The target is the MMS19 nucleotide excision repair protein from Cunninghamellaceae, or possibly one domain of it.

Target sequence: MATTEAPEVIADNVQSLIPALLKLLEPEEKNAMNVRIATLKCLAQFPSSVSRDVLLPYAVYVTKQLGRTLDDKKRLVRKEAVDCRGKWFTITA

Starting minibinder: QQHRRRRLSRRERRRLLELLEPLIFLLAAARGESRRLRKILRIARSFFKRFKRSPDGISDDDFYRMVRALMRILTEFIAAIIQN

Computed backbone of the complex, before any changes:
Amino acid sequence: MATTEAPEVIADNVQSLIPALLKLLEPEEKNAMNVRIATLKCLAQFPSSVSRDVLLPYAVYVTKQLGRTLDDKKRLVRKEAVDCRGKWFTITA
Amino acid sequence: QQHRRRRLSRRERRRLLELLEPLIFLLAAARGESRRLRKILRIARSFFKRFKRSPDGISDDDFYRMVRALMRILTEFIAAIIQN
Repeated sequence: MATTEAPEVIADNVQSLIPALLKLLEPEEKNAMNVRIATLKCLAQFPSSVSRDVLLPYAVYVTKQLGRTLDDKKRLVRKEAVDCRGKWFTITA
Repeated sequence: QQHRRRRLSRRERRRLLELLEPLIFLLAAARGESRRLRKILRIARSFFKRFKRSPDGISDDDFYRMVRALMRILTEFIAAIIQN
């Protein structure tokens, strides 16, 4: 659990890191498919690697923003976005 | 609570680095590598290799010093991404 030893450092970085990762997925950024897939894989690790209490304030925001990536032009990106959203839905379930 | 700070177990350290390693290299790929960043990433790559081979061979001080350095790099990348 990344959050138990330095909670303020982790919380500050999660707070900014999540919006930065979501920004890498914006079509306007024009990132390569491999970057978009890697971004989704990183986001998908958070629910199993970071405590629920730290992630809970971001869960609705992340799942809503990933809705845009469900319309990505690449099938592999859309598949990864579905998997990532599913993992984040467990935070609020 | 922050008053009960404790050392991370070997499993917890592995999970933390499993989260950080792909993040560091994703951000380098997305934003490019300055000369300073290239040096730091070379050191980080060596550290990740050492940790994977022998997690118990890395002292607590070296582990937390590396994690602190990686978080500093992430903070710089986050700022650069958000500003653009």

All structures and binding effects here are computed predictions, with no experimental measurements behind them.

## Variant 1

On the starting binder, E12->R/E18->Q/L26->M is computed to be strongly unfavorable. Binder L26, in the first helix, normally nestles among target L24, A38, T39 and C42, while binder E18 makes a backbone hydrogen bond to target Q45. Methionine may fit that hollow poorly, but the variant has no reliable pose to inspect. The starting binder remains the working design.

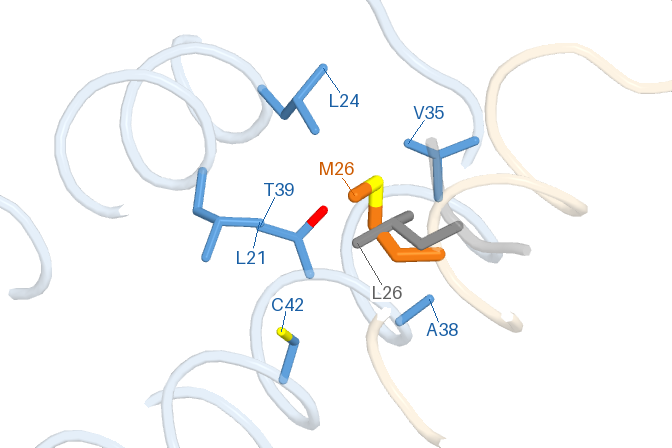
L26->M beside target L24, A38, T39 and C42, with the old side chain gray, the new one orange and target residues blue. Throughout, dashed lines are the polar contacts of just the one model drawn; the description keeps to bonds found in a majority of the models.

## Variant 2

L8->A/L23->M/A30->L/Y64->H is predicted to be tolerated, ranking about level with the working design, and is not adopted. In a shifted pose, binder M23 keeps target L17 and C42 but loses L21, and binder L30 still meets target V35. Both positions stay nonpolar, and new contacts, including binder R15 with target S49, may offset the losses.

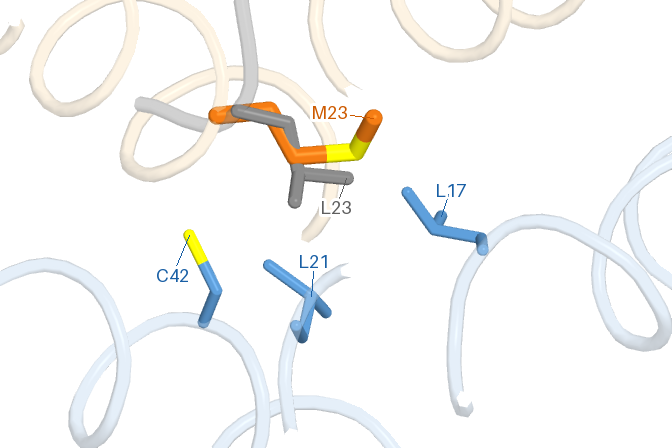
L23->M with target L17, L21 and C42.

## Variant 3

Predicted affinity decreases with L8->Q/L26->V/I78->T/I82->Q. The shorter valine at binder position 26 holds target A38 and T39 but no longer reaches L24 or C42. On the binder's third helix, T78 loses target S16, and both T78 and Q82 put polar groups against target A20. Weaker hydrophobic packing on both helices is a plausible cause.

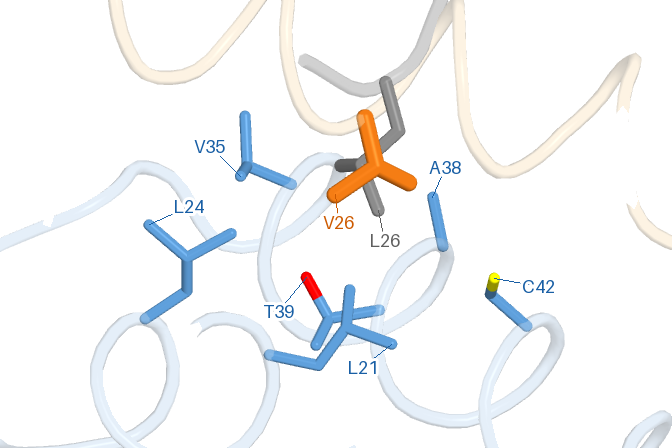
L26->V among target L24, A38, T39 and C42.

## Variant 4

R5->H/E18->G/I78->V leaves predicted affinity essentially unchanged and is not carried forward. Binder V78 covers target S16, L17 and A20 just as isoleucine does, suggesting that a smaller nonpolar side chain suffices. Binder G18 only grazes target Q45, without the earlier hydrogen bond, and position 5 has no lasting contact either way.

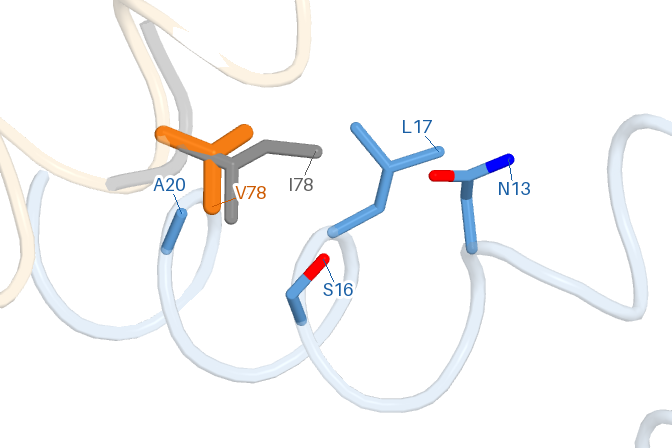
I78->V next to target S16, L17 and A20.

## Variant 5

L8->Q/E12->W/L23->V/L27->I ranks far lower than the working design. Binder W12 gains packing against target A6 and I10, plus a hydrogen bond to the A6 backbone. But the pose shifts, and binder positions 8, 23 and 82 lose target E5, L21 and A20, respectively. Hydrogen bonds to target Q45 and K23 also disappear, so the local gain may be outweighed by losses across the interface.

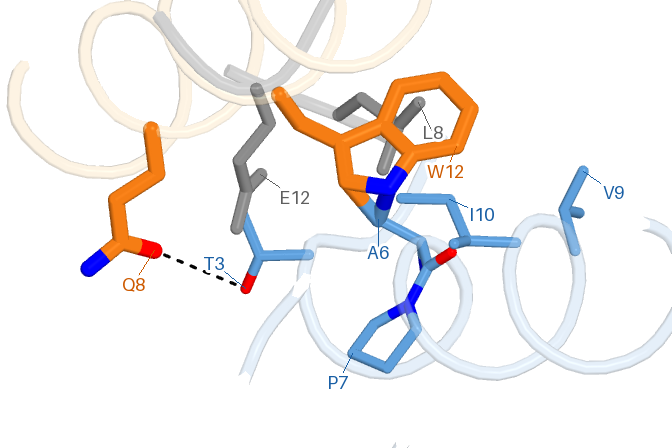
E12->W and L8->Q near target A6, P7 and I10, with the old binder laid onto the new pose.

## Variant 6

L8->M/E18->M/L26->S/M71->R is predicted to be severely damaging, and no dependable complex emerges. In the working design, binder L26 fills the hollow by target L24 and C42, and binder M71 lies against target V9, I10 and N13. A small polar serine and a charged arginine probably suit these largely nonpolar patches poorly, though their effects cannot be separated.

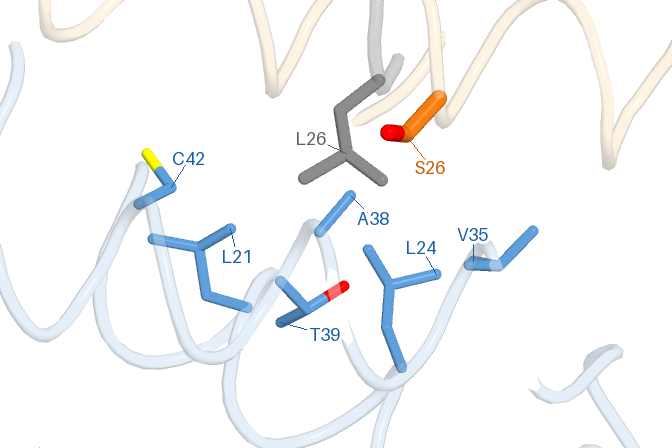
L26->S with target L24, A38, T39 and C42.

## Variant 7

With E12->L/L19->Y/Y64->F/Q83->L, predicted affinity decreases sharply. Of the four original binder residues, only L19 is firmly engaged, against target Q45, F46 and S49. A tyrosine ring may be too bulky there, but the variant's placement is too uncertain to confirm it.

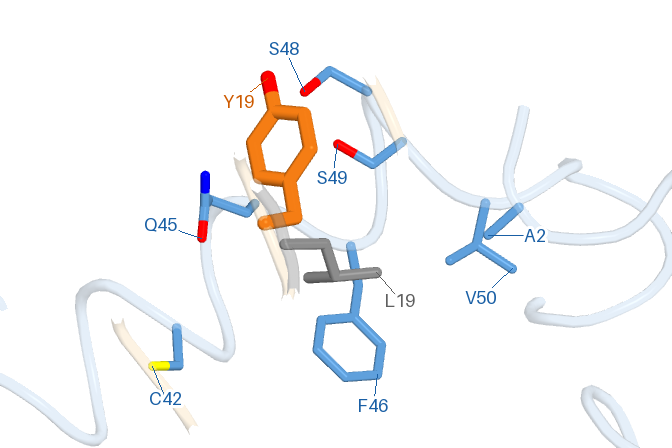
L19->Y near target Q45, F46 and S49, with the variant laid onto the earlier design's pose.

## Variant 8

L23->V/A30->K/T75->V is computed to be highly unfavorable and yields no trustworthy pose. Valine shortens the binder side chain that reaches target L17, L21 and C42, while lysine brings a charge to the position facing target V35. Either could disturb nonpolar packing. Binder T75 only brushes target N13 beforehand.

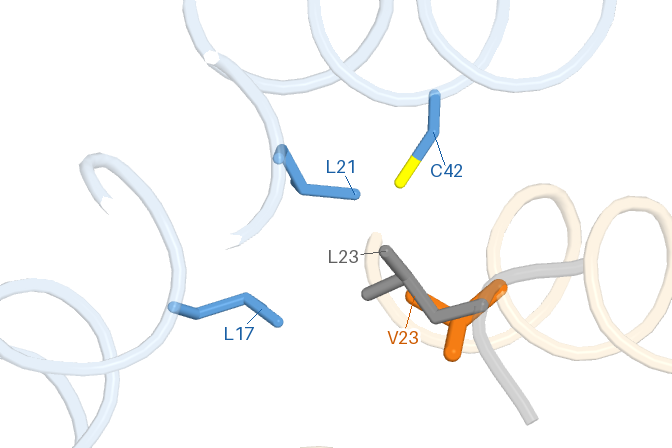
L23->V beside target L17, L21 and C42.

## Variant 9

With E12->Q/R15->N/L19->V, predicted affinity increases sharply, and this becomes the working design. Binder V19 keeps target F46 and trades Q45 and S49 for the hydrophobic I10. Binder N15 settles against target S49, whereas arginine had no steady partner, and binder Q12 stays peripheral.

The unedited binder E18 exchanges its backbone hydrogen bond to target Q45 for packing there and a hydrogen bond to S49. Nonpolar and polar groups seem better matched with their own kind, although no single edit can take the credit.

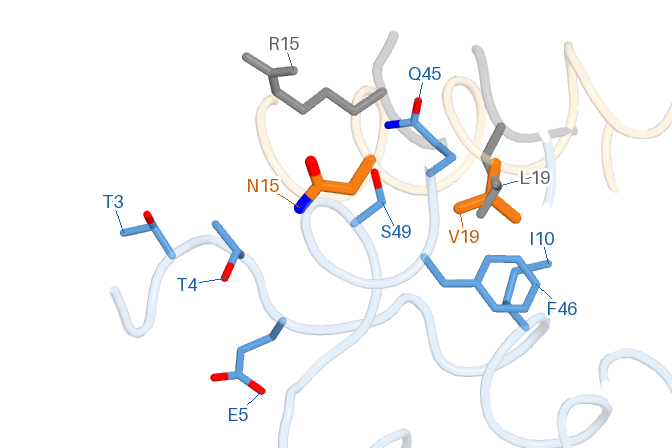
L19->V and R15->N with target I10, Q45, F46 and S49.

## Variant 10

Against the new working design, A30->N/I58->L/Y64->R ranks far lower, with no convincing bound arrangement. Binder A30 sits in a loop against target V35, where polar asparagine may be a poor match. Binder I58 and Y64 have no steady target partners, so the contacts explain little of the drop.

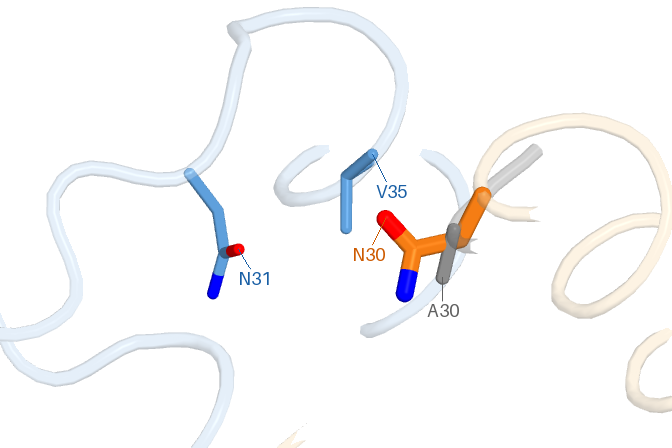
A30->N near target N31 and V35.

## Variant 11

L26->G/F77->L/I82->F is predicted to be very damaging, and the binder cannot be placed reliably. Glycine removes the side chain that fills the space between target L24, A38, T39 and C42. Phenylalanine adds bulk where binder I82 meets target S16 and A20. A cavity at one site and crowding at the other are both plausible.

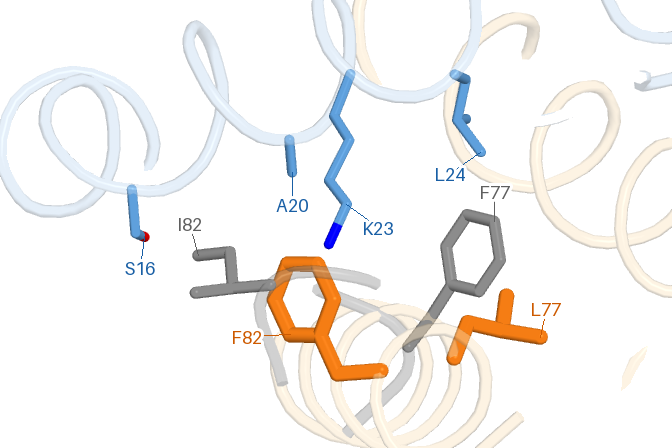
I82->F and F77->L near target S16, A20, K23 and L24, with the variant laid onto the earlier design's pose.

## Variant 12

L26->I/M71->L/I78->L is computed to be unfavorable. The pose shifts, leaving binder I26 on target A38 and T39 without L24 or C42. Binder L71 trades target N13 for I10, and binder L78 slides from target S16 and L17 to A20, L21 and L24. The hydrogen bond from binder E18 to target S49 is lost too. All three edits preserve hydrophobicity, which suggests that shape matters as well.

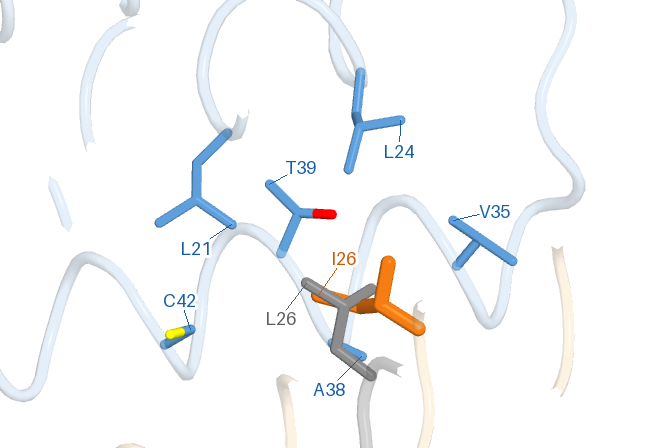
L26->I among target L24, A38, T39 and C42.

## Variant 13

A large decrease in predicted affinity follows P22->W/M71->Y/I81->Y. Beforehand, binder P22 rests on target C42, binder M71 on target V9 and N13, and binder I81 on target A20, K23 and L24. Three aromatic rings could crowd these occupied sites, though there is no credible pose to check.

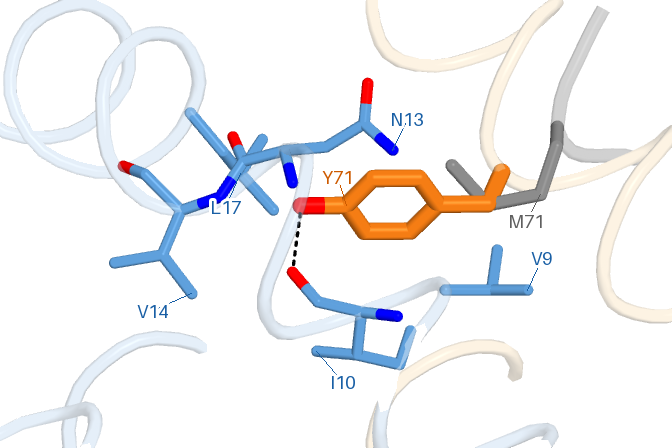
M71->Y beside target V9, I10 and N13.

## Variant 14

L26->F/A30->E/I78->M/N84->D ranks far lower and docks differently. Binder F26 leaves the hollow around target A38 and T39 for N34, perhaps because the ring does not fit. Binder M78 moves from target S16 and L17 to A20 and L24. Binder E30 gains a hydrogen bond to the backbone of target A32, apparently too little to compensate.

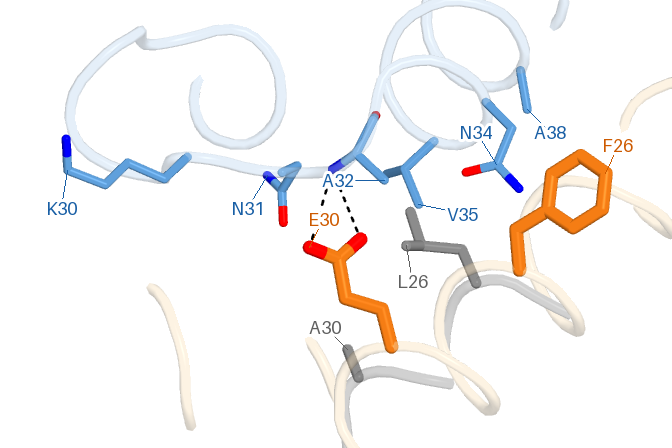
L26->F and A30->E near target A32, N34 and V35, with the old binder laid onto the new pose.

## Variant 15

N15->Y/V19->I/I78->N/N84->K is computed to be strongly unfavorable, leaving the bound geometry unresolved. The edits enlarge binder N15, next to target S49, and binder V19, next to target I10 and F46. They also put a polar amide where binder I78 meets target L17. Crowding or lost hydrophobic contact could each contribute.

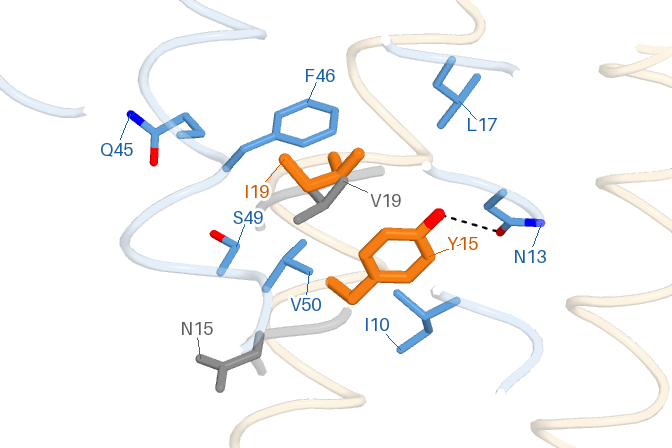
V19->I and N15->Y with target I10, Q45, F46 and S49.

## Variant 16

Predicted affinity decreases steeply for E18->G/R38->A/I81->V, and no reliable pose is found. E18->G is tolerated in variant 4, but here binder E18 leans on target Q45 and hydrogen-bonds to S49, so removing it may cost more. Shortening binder I81 could also loosen its hold on target A20, K23 and L24. Binder R38, in the second helix, has no lasting target contact.

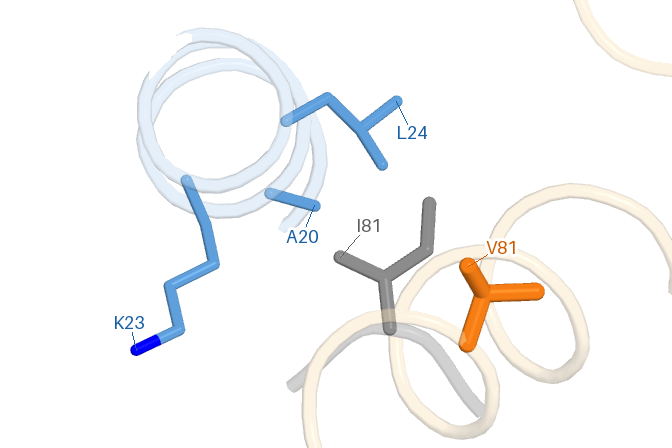
I81->V next to target A20, K23 and L24.

## Variant 17

R6->F/L26->I/V67->S/I82->V is predicted to be advantageous and becomes the working design. In a shifted pose, binder F6 rests on target T4, and binder I26 contacts target L24, V35, A38 and T39. Binder V82 keeps target A20 and trades S16 for K23 and L24, while binder S67 only skims target V9.

Binder N15 gains hydrogen bonds to target Q45 and the S48 backbone, as binder E18 loses its bond to target S49. L26->I also appears in the lower-ranking variant 12, where it misses target L24, so its fit seems to depend on the accompanying edits.

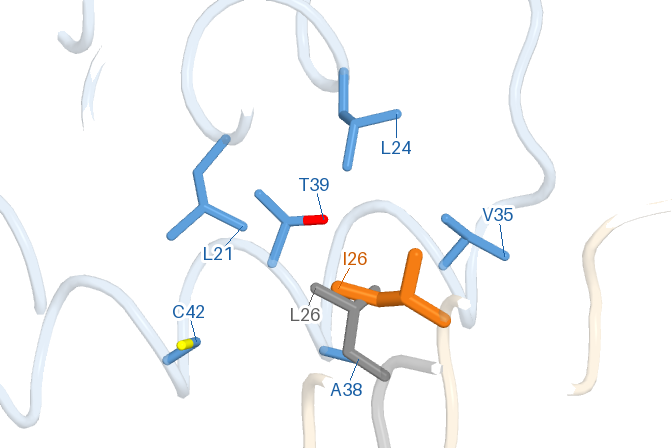
L26->I with target L24, V35, A38 and T39.

## Variant 18

R4->L/P22->I/L23->F/S67->M ranks far lower than the working design. Binder F23 keeps target L17 and reaches A20 and L21 but gives up C42, while binder I22 loses target A38. As the pose shifts, binder N15 loses its hydrogen bond to target Q45, and binder L16 leaves target A6 and V9. The larger side chains may push the first helix out of position.

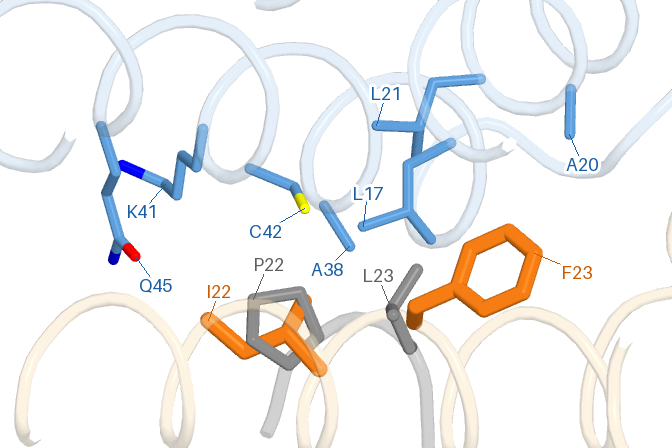
L23->F and P22->I near target L17, A20, L21, A38 and C42.

## The final design

Variant 17 is the best overall and ranks far higher than the start, with a confidently predicted interface. It carries E12->Q/R15->N/L19->V from variant 9, plus R6->F/L26->I/V67->S/I82->V.

Final sequence: QQHRRFRLSRRQRRNLLEVLEPLIFILAAARGESRRLRKILRIARSFFKRFKRSPDGISDDDFYRMSRALMRILTEFIAAIVQN

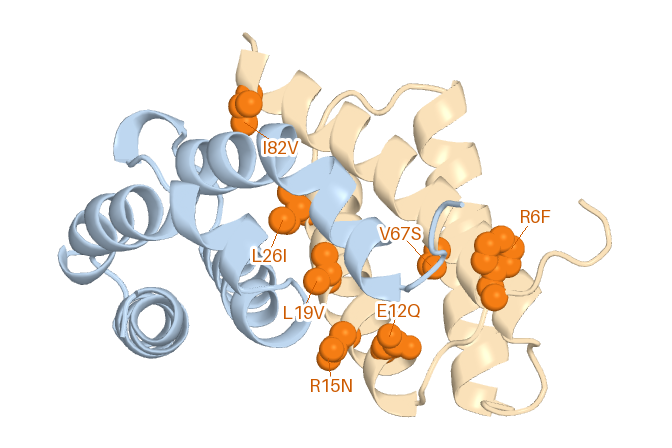
The final complex, with the target pale blue, the binder pale orange and side chains that differ from the start as orange spheres.

## What this target wants

The predictions favor two binder helices presenting modestly sized hydrophobic side chains. On the first helix, that means valine at 19 against target I10 and F46, proline at 22 against target A38 and C42, and leucine at 23 against target L17 and C42, where methionine also appears tolerable. Position 26 does best with leucine or isoleucine reaching target L24, A38 and T39. Binder L16 and F25 extend this surface.

On the third helix, the favored pattern is methionine at 71 against target V9, I10 and N13, threonine at 75, and isoleucine or valine along target L17, A20, K23 and L24, as in binder I78, I81 and V82. Polar groups suit the edges, where binder N15 hydrogen-bonds to target Q45 and S48, and binder Y64 to target E8.

The predictions disfavor variants with aromatic rings at binder positions 19, 22, 23, 26 or 71, shortened side chains at 23 or 26, or polar replacements at 30, 71 or 78. Because every variant combines several edits, these preferences are inferred from patterns, and each may depend on its neighbors.